# A two-helix minibinder on the surface of DpsA

The starting design was a 66-residue minibinder that laid two helices against a helix of the DpsA protein and the loops at either end. All structures and outcomes here were computed, and none was confirmed by experiment.

Target sequence: MFEEESLFTPIESDRDMLSSSSQLFIDFLNQIEGWKTKCKNLHWAAPKKNIHVYLDEFLEILSDYQDSLAEGYMGILGKMQPNAIKGTSSDALNAYTFIAEVKSATLAFYAKIPQDVIYKGITSECETFIQNINKYDYLFHLCDIRPY

Starting binder sequence: SYEDELERQLGAVDRAEERTVFRLRRARASGEGGSPAEAARLERRASRLFQRTPELISLIAEEEAR

The predicted pose of the binder on its target:
């Protein structure tokens, strides 16, 4: 009986599905890593004390969310390769365009999270992160009282 | 100012992205009588909105560099 364990694991098909879903999460985790770097750079360059402080707070939110997402992802889909997270670049030049970039990309990720019940925890955490994005979007704009 | 207008457009796009994505996910999750055509329309709209965001960010960056 050389038939592989086909009755136990249709491995080839499952592996293809896992690879596709894994890439979604790995890509987003890489974006968050890049956002952590950009957030730190904007924090150091911030022209206003309140924006400086809020970017530092948001950096912690990014780090906490990234850790939780990575652990949730690995609990569902298995461990990442050792060098999967390298970061990406961001061209944002200030807190306002930075937070808009983060929101847009997070919504794009959210739209793609599988809707199976096993992913509901990841979906819920992403919704919480979106609310944090909205909070800091408000706080950044509160700091910049533009005449018009 | 042109920059102020770009920032207003960016805010409007952000709100539209959020609404469109939540409607898309709700329609898919409920299994309710949404048509495949409606889901496809919402996907196309979301895709166009996501493309607009980096365009506006780039335009704002260019204006700030002037």
């Amino acid at each position: 009986m050389f038939e592989e364990e086909s009755l136990f694991t249709p491995i080839e098909s499952d592996r293809d599905m896992l690879s596709s879903s894994s890439q979604l999460f790995i890509d987003f985790l890489n974006q968050i890593e890049g956002w952590k770097t950009k957030c730190k750079n904007l924090h150091w360059a911030a022209p206003k004390k309140n924006i400086h402080v809020y970017l530092d707070e948001f950096l912690e939110i990014l780090s906490d969310y990234q850790d939780s997402l990575a652990e949730g992802y690995m609990g569902i889909l298995g461990k990442m390769q050792p060098n999967a997270i390298k970061g990406t670049s961001s061209d944002a030049l200030n807190a306002y365009t930075f937070i808009a970039e983060v929101k847009s990309a997070t919504l794009a990720f959210y739209a793609k999270i599988p809707q199976d019940v096993i992913y509901k925890g990841i979906t819920s955490e992403c919704e919480t992160f979106i609310q944090n994005i909205n909070k800091y979007d408000y706080l950044f704009h509160l700091c910049d009282i533009r005449p018009y | 100012s042109y920059e102020d207008e770009l920032e207003r457009q960016l805010g409007a796009v952000d709100r539209a992205e959020e609404r469109t994505v939540f409607r898309l996910r709700r329609a898919r999750a409920s299994g309710e009588g949404g048509s495949p055509a409606e889901a496809a329309r919402l996907e196309r709209r979301a895709s166009r909105l996501f493309q607009r965001t980096p365009e506006l960010i780039s335009l704002i960056a260019e204006e700030e560099a002037r």

Along the binder's first helix, E3 and E7 formed salt bridges with target R146, L10 rested on A100, and D14 and E18 met K103. Binder E17 hydrogen-bonded to target S104, while V21, F22, R25 and R28 covered the stretch from L107 to Q115. The second helix ran back alongside, setting F50, T53, I57, I60, A61 and E64 against the target from A108 down to L93.

## The central helix and the Q115 loop

The first candidate, E18→G + V21→I, ranked far worse than the start and could not be placed confidently on the target. Glycine removed the side chain that had paired with target K103, and it also tends to loosen helices. Isoleucine added bulk where V21 had nestled against target L107, Y110 and A111. Either swap could have been responsible.

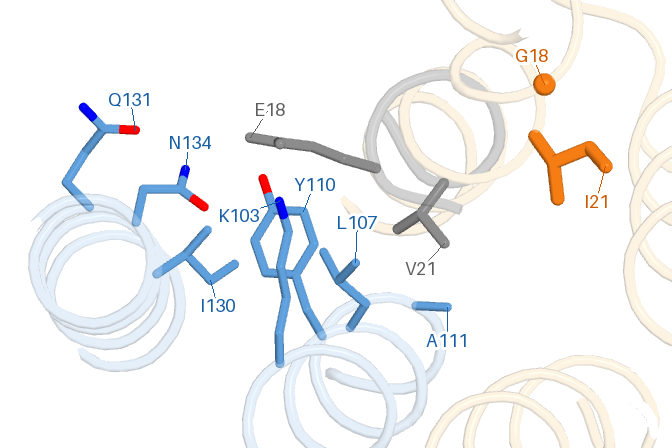
E18→G + V21→I overlaid on the starting pose, with old side chains in gray, new ones in orange, and target residues including K103, L107 and Y110 in blue. Only one of the repeated predictions is pictured each time, with dashes for its possible hydrogen bonds; only those that persist from model to model count as bonds in the text.

T53→N was predicted to weaken binding greatly. The threonine had sat against target S104, and with asparagine no reliable docking emerged. The site may need threonine's compact, partly nonpolar shape, although there were no new contacts to check that against.

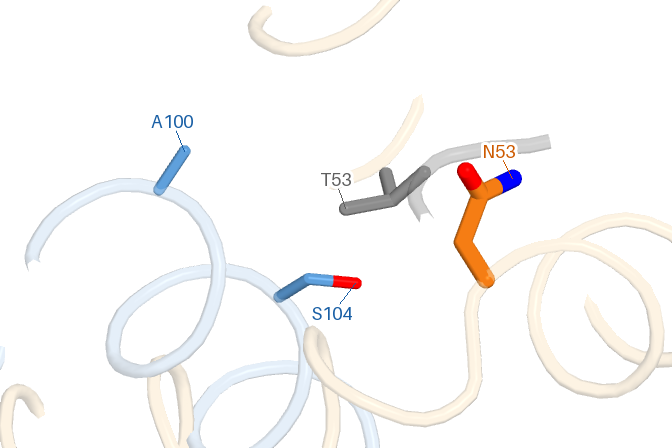
T53→N superimposed on the starting pose, beside target A100 and S104.

With E18→K, predicted affinity decreased sharply. The salt bridge and packing with target K103 disappeared, and the lysine only grazed L107 and N134. Placing one positive charge beside another was the likely problem, and a new hydrogen bond from binder T53 to target S104 did not compensate.

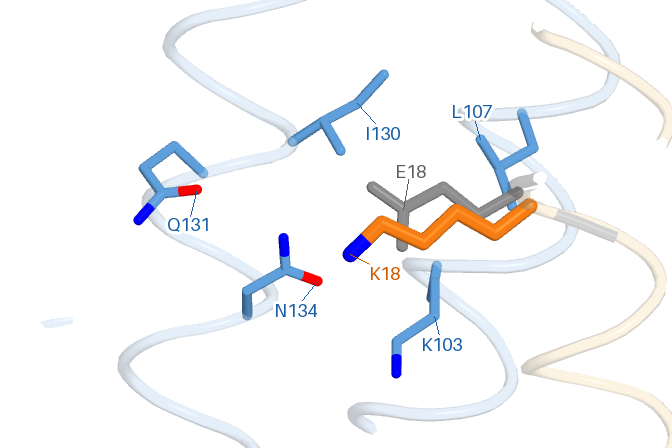
E18→K near target K103, L107 and N134.

R25→N scored far below the start, which was still the current lead. The arginine had hydrogen-bonded to the backbone of target Y110 and I113 while lying against Y110 and Q115. This candidate had no dependable placement, but asparagine was probably too short to reach that backbone, where the target helix gave way to a loop.

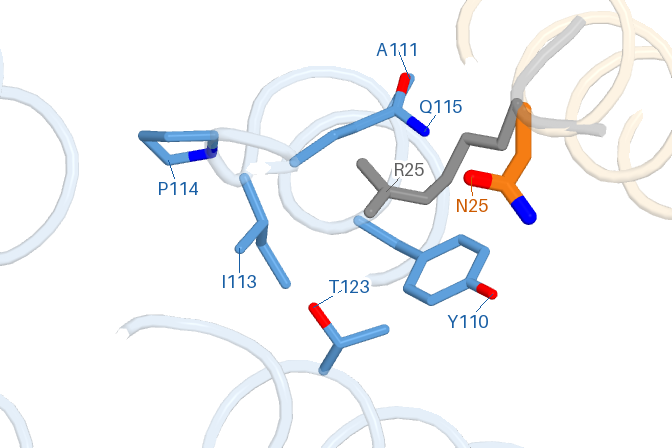
R25→N laid onto the starting pose, with target Y110, I113 and Q115.

The pair R28→Y + I57→N also ranked far worse. Binder I57 had packed against target T97 and E101; asparagine kept T97 and hydrogen-bonded to its backbone, but let go of E101. Tyrosine merely brushed target A111 and Q115, where R28 had leaned on Q115. Binder R25 also traded its packing on Q115 for hydrogen bonds to Q115 and T123. Lost packing may have outweighed the polar gains.

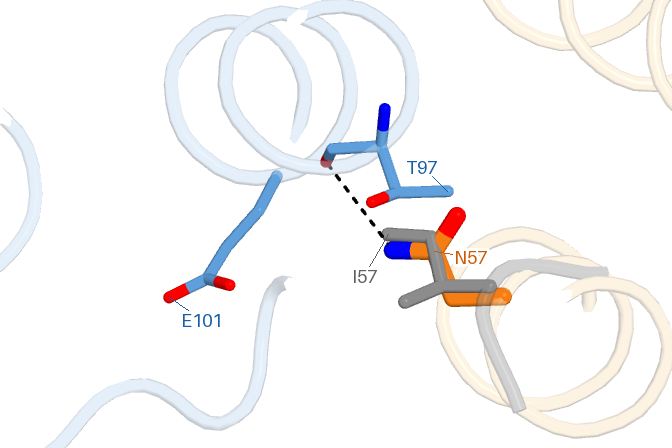
I57→N beside target T97 and E101.

## The rim and the nonpolar patch around L107

A large drop in predicted affinity followed E3→I + A61→I. The first swap removed a salt-bridge partner for target R146, and the second put a branched side chain where alanine had fitted against target L93. Lost attraction and crowding were both plausible, but the modelled complex was too uncertain to distinguish them.

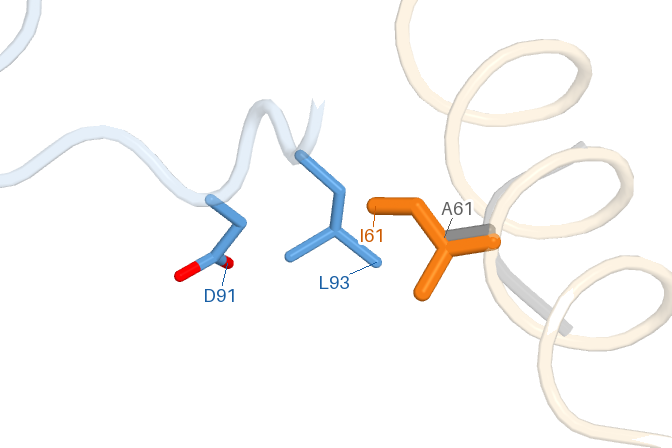
A61→I overlaid on the starting pose, near target D91 and L93.

E18→G + F22→L scored far below the current lead and found no convincing position on the target. Glycine again gave up the pairing with target K103, while leucine replaced the aromatic ring that had rested on Y110. The recurrence made glycine a suspect, though neither candidate carrying it tested it alone.

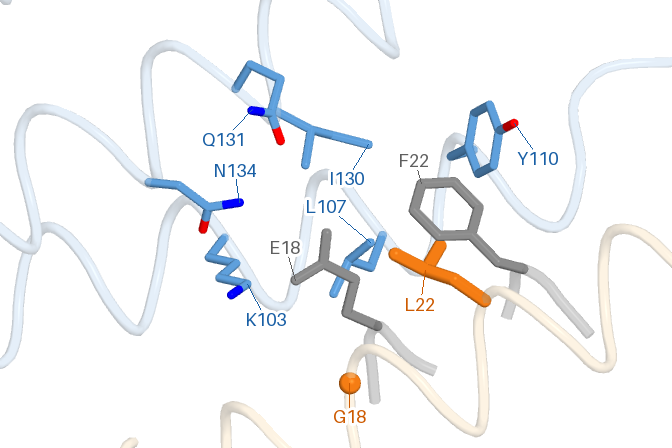
E18→G + F22→L placed on the starting pose, with target K103, L107 and Y110.

Binding was predicted to weaken markedly with E7→D + R25→L. Aspartate kept the charge that E7 had offered target R146, but on a shorter arm. Leucine had no side-chain donors for the backbone of target Y110 and I113. No trustworthy arrangement emerged, echoing R25→N, although the shorter acid may have contributed too.

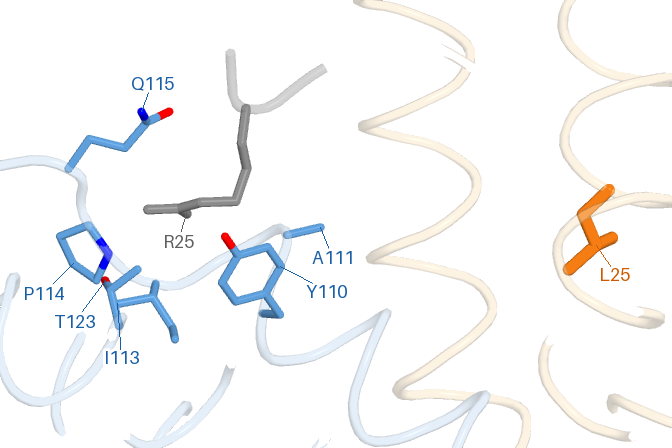
R25→L superimposed on the starting pose, facing target Y110, I113 and Q115.

D14→S + T53→F ranked far worse, and its placement was unresolved. Serine shortened a side chain that had lain against target K103, and phenylalanine put a large ring where threonine had met S104. Crowding at position 53 would fit the result with asparagine, but this pair could not establish it.

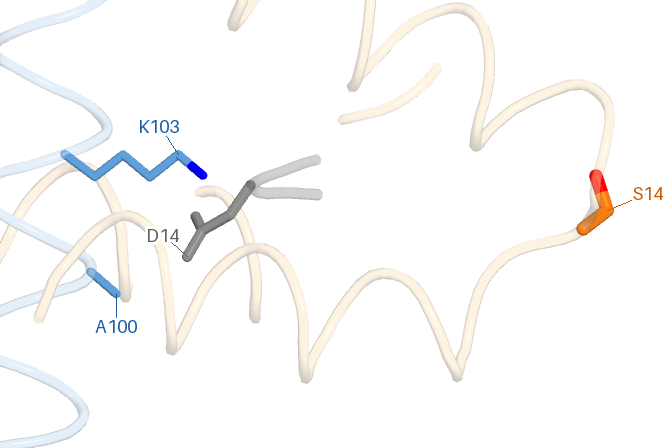
D14→S laid onto the starting pose, next to target A100 and K103.

For D4→M + V21→G, predicted affinity fell steeply. Binder D4 had only skimmed target R146, whereas V21 had filled the patch formed by L107, Y110 and A111. Stripping that nonpolar side chain from the helix seemed the likelier cause, though there was no credible docked structure to confirm it.

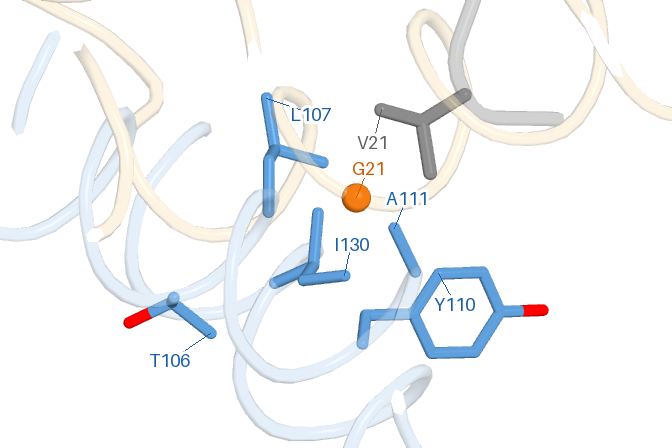
V21→G overlaid on the starting pose, against target L107, Y110 and A111.

The candidate carrying R25→T + R28→L scored far below the current lead. Both arginines had rested on target Q115, and without them the binder could not be positioned reliably. Threonine, like asparagine and leucine before it, presumably could not reproduce the long reach of R25 to the target backbone. The share owed to position 28 remained unknown.

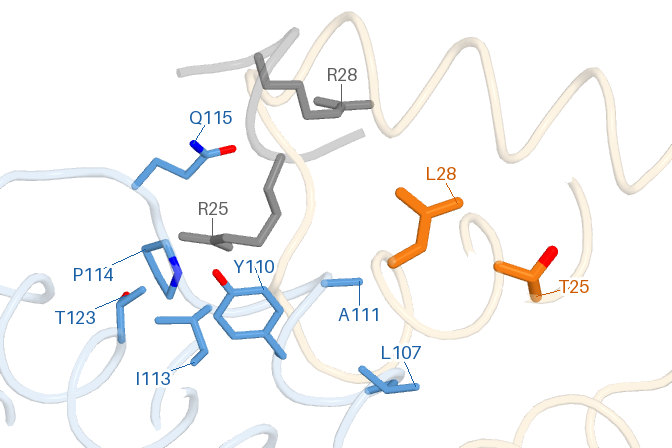
R25→T + R28→L placed on the starting pose, near target Y110, A111 and Q115.

E17→M + V21→T was predicted to weaken binding substantially. Methionine gave up the hydrogen bond to target S104 and settled on L107 and A108, while threonine kept L107 and A111 but lost Y110. The binder shifted as well: its F50 left L107 for S104 and A105, its T53 gained a hydrogen bond to S104, and its E18 stopped packing against K103. The original pair apparently helped hold the helices in register.

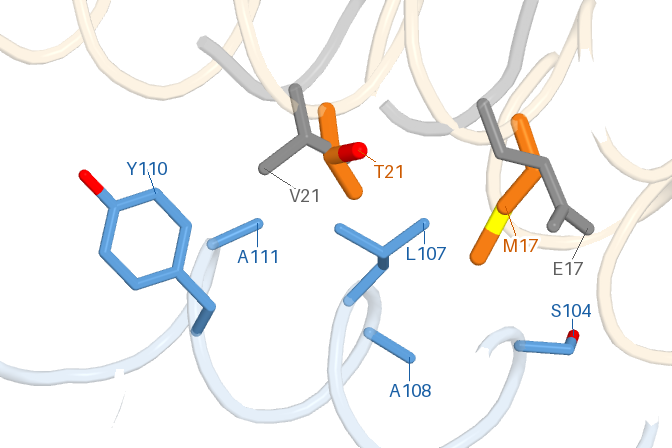
E17→M + V21→T among target S104, L107, A108, Y110 and A111.

## The edge near N94 and R146

E7→Y + Q51→A ranked far better than the start and became the current lead. In place of the salt bridge to target R146, the tyrosine packed against T97 and R146 and hydrogen-bonded to N94. A ring with a polar tip seemed well suited to this mixed surface. Binder position 51 made no lasting target contact before or after, but alanine may have steadied the second helix, so the credit belonged to the pair.

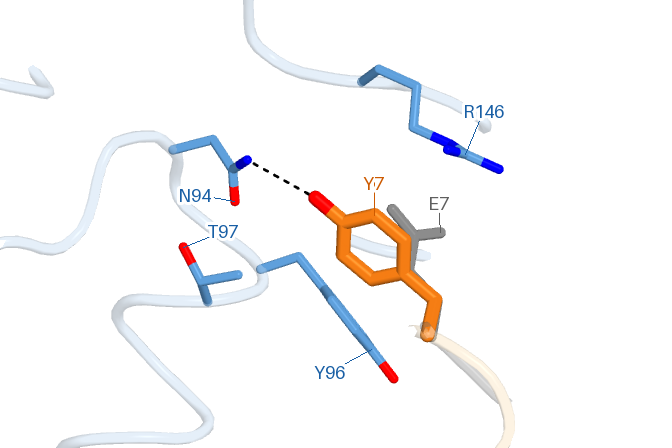
E7→Y with target N94, Y96, T97 and R146.

On that background, D4→R left predicted affinity about the same and was not kept. In the current lead, D4 formed a salt bridge with target R146; arginine lay against Y148 instead. Either one contact offset the other, or this peripheral position contributed little.

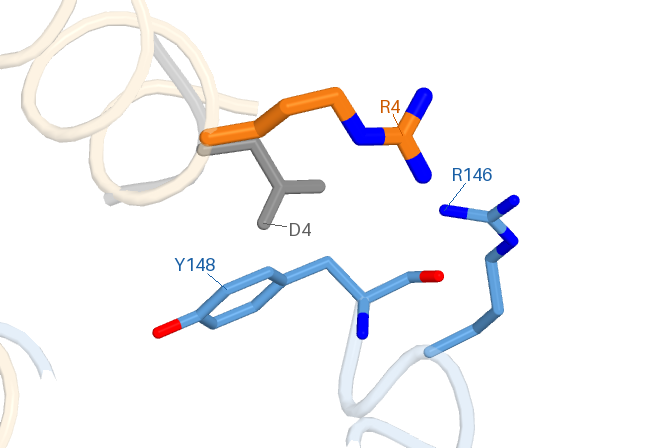
D4→R beside target R146 and Y148.

## The face from A100 to Q115

E18→Q scored about level with the current lead, so glutamate stayed. By then E18 had a hydrogen bond to target N134 as well as its salt bridge with K103. Glutamine hydrogen-bonded to both and preserved the packing on K103 and L107. Taken with the lysine result, this suggested that reach and hydrogen bonding mattered more than negative charge, while a positive charge was poorly tolerated.

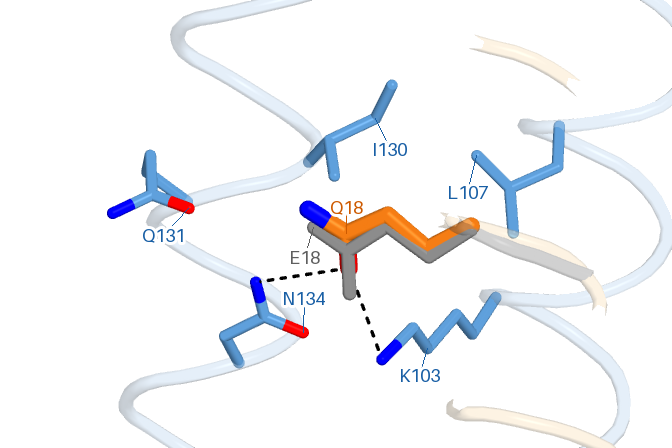
E18→Q among target K103, L107 and N134.

D14→S, this time alone, was predicted to strengthen binding and was carried forward. Aspartate had packed against target K103, whereas serine made only glancing contact with K103 and L107, so the contacts did not explain the gain. The result did point to T53→F as the trouble in the earlier pair, with the caveat that the background had changed.

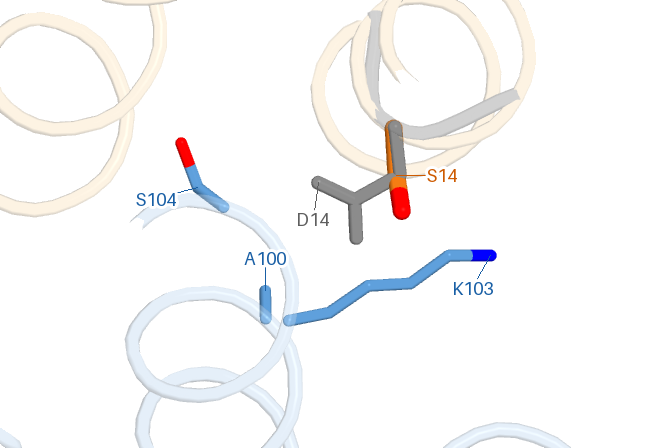
D14→S near target A100, K103 and S104.

Against this new lead, L10→Y + R25→F ranked far worse. Tyrosine sat on target A100, as leucine had. Phenylalanine packed against target Y110, Q115 and T123 but made none of the arginine's hydrogen bonds. Elsewhere, binder Y7 lost its hold on N94 and T97, I57 moved from E101 to A100, and S14 and E17 gained contacts with K103 and L107, respectively. The cost could have arisen at either end of the interface.

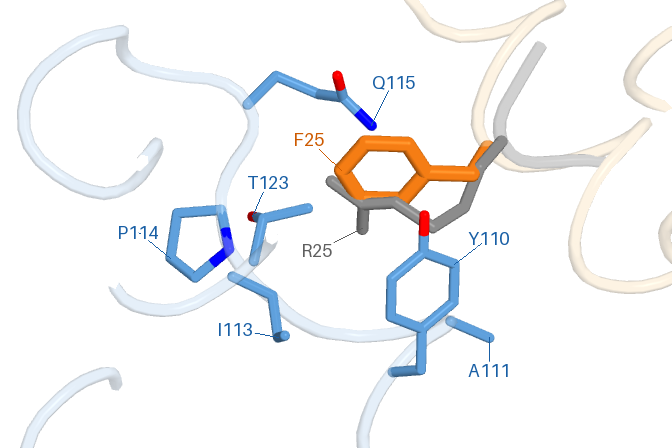
R25→F beside target Y110, Q115 and T123.

Predicted affinity decreased greatly with E18→V + R25→S, and no well-defined complex emerged. Valine could not offer the polar bonds that E18 had made with target K103 and N134, and serine was probably too short for the backbone of Y110 and I113. Both losses fitted earlier candidates, but their effects could not be separated.

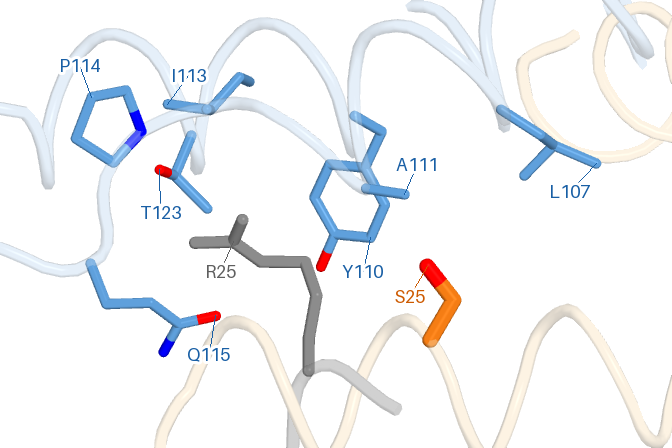
R25→S overlaid on the current lead's pose, with target Y110, I113 and Q115.

## The interface as a whole

The best design carried E7→Y + D14→S + Q51→A. It ranked far better than the start, and its interface was predicted with confidence.

Final binder sequence: SYEDELYRQLGAVSRAEERTVFRLRRARASGEGGSPAEAARLERRASRLFARTPELISLIAEEEAR

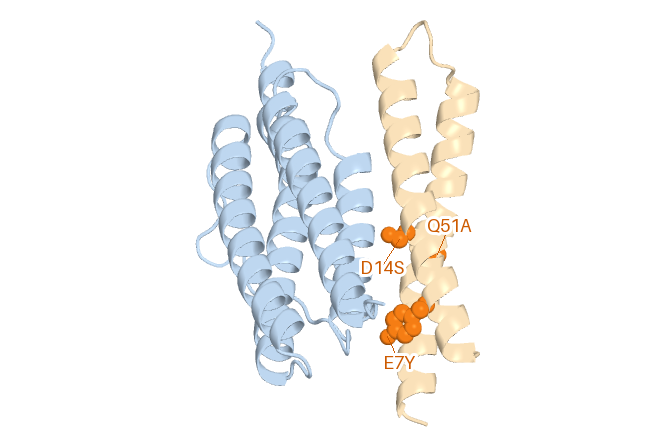
The whole final complex, with DpsA in pale blue, the binder in pale orange, and the side chains from E7→Y + D14→S + Q51→A as orange spheres.

The predictions favored a binder with a nonpolar center and well-placed hydrogen bonds around it. The clearest preference was for arginine at binder position 25, long enough to bond to the backbone of target Y110 and I113; every candidate that replaced it ranked far worse, although only asparagine was tested alone. Position 18 suited glutamate or glutamine, spanning target K103 and N134, and position 53 suited a compact threonine against S104. Serine was preferred to aspartate at 14, and tyrosine at 7, reaching target N94, Y96 and T97, was favored together with alanine at 51.

The best design also retained V21, F22 and F50 over the target patch from L107 to A111, E17 at S104, I57 and I60 on T97, and a small A61 against L93. Support for these came only from paired swaps or modelled contacts. The predictions argued against lysine facing target K103, asparagine or probably a large ring at binder position 53, and short or nonpolar replacements for R25. More tentatively, they disfavored glycine within the first helix and polar side chains in place of the binder's V21 or I57.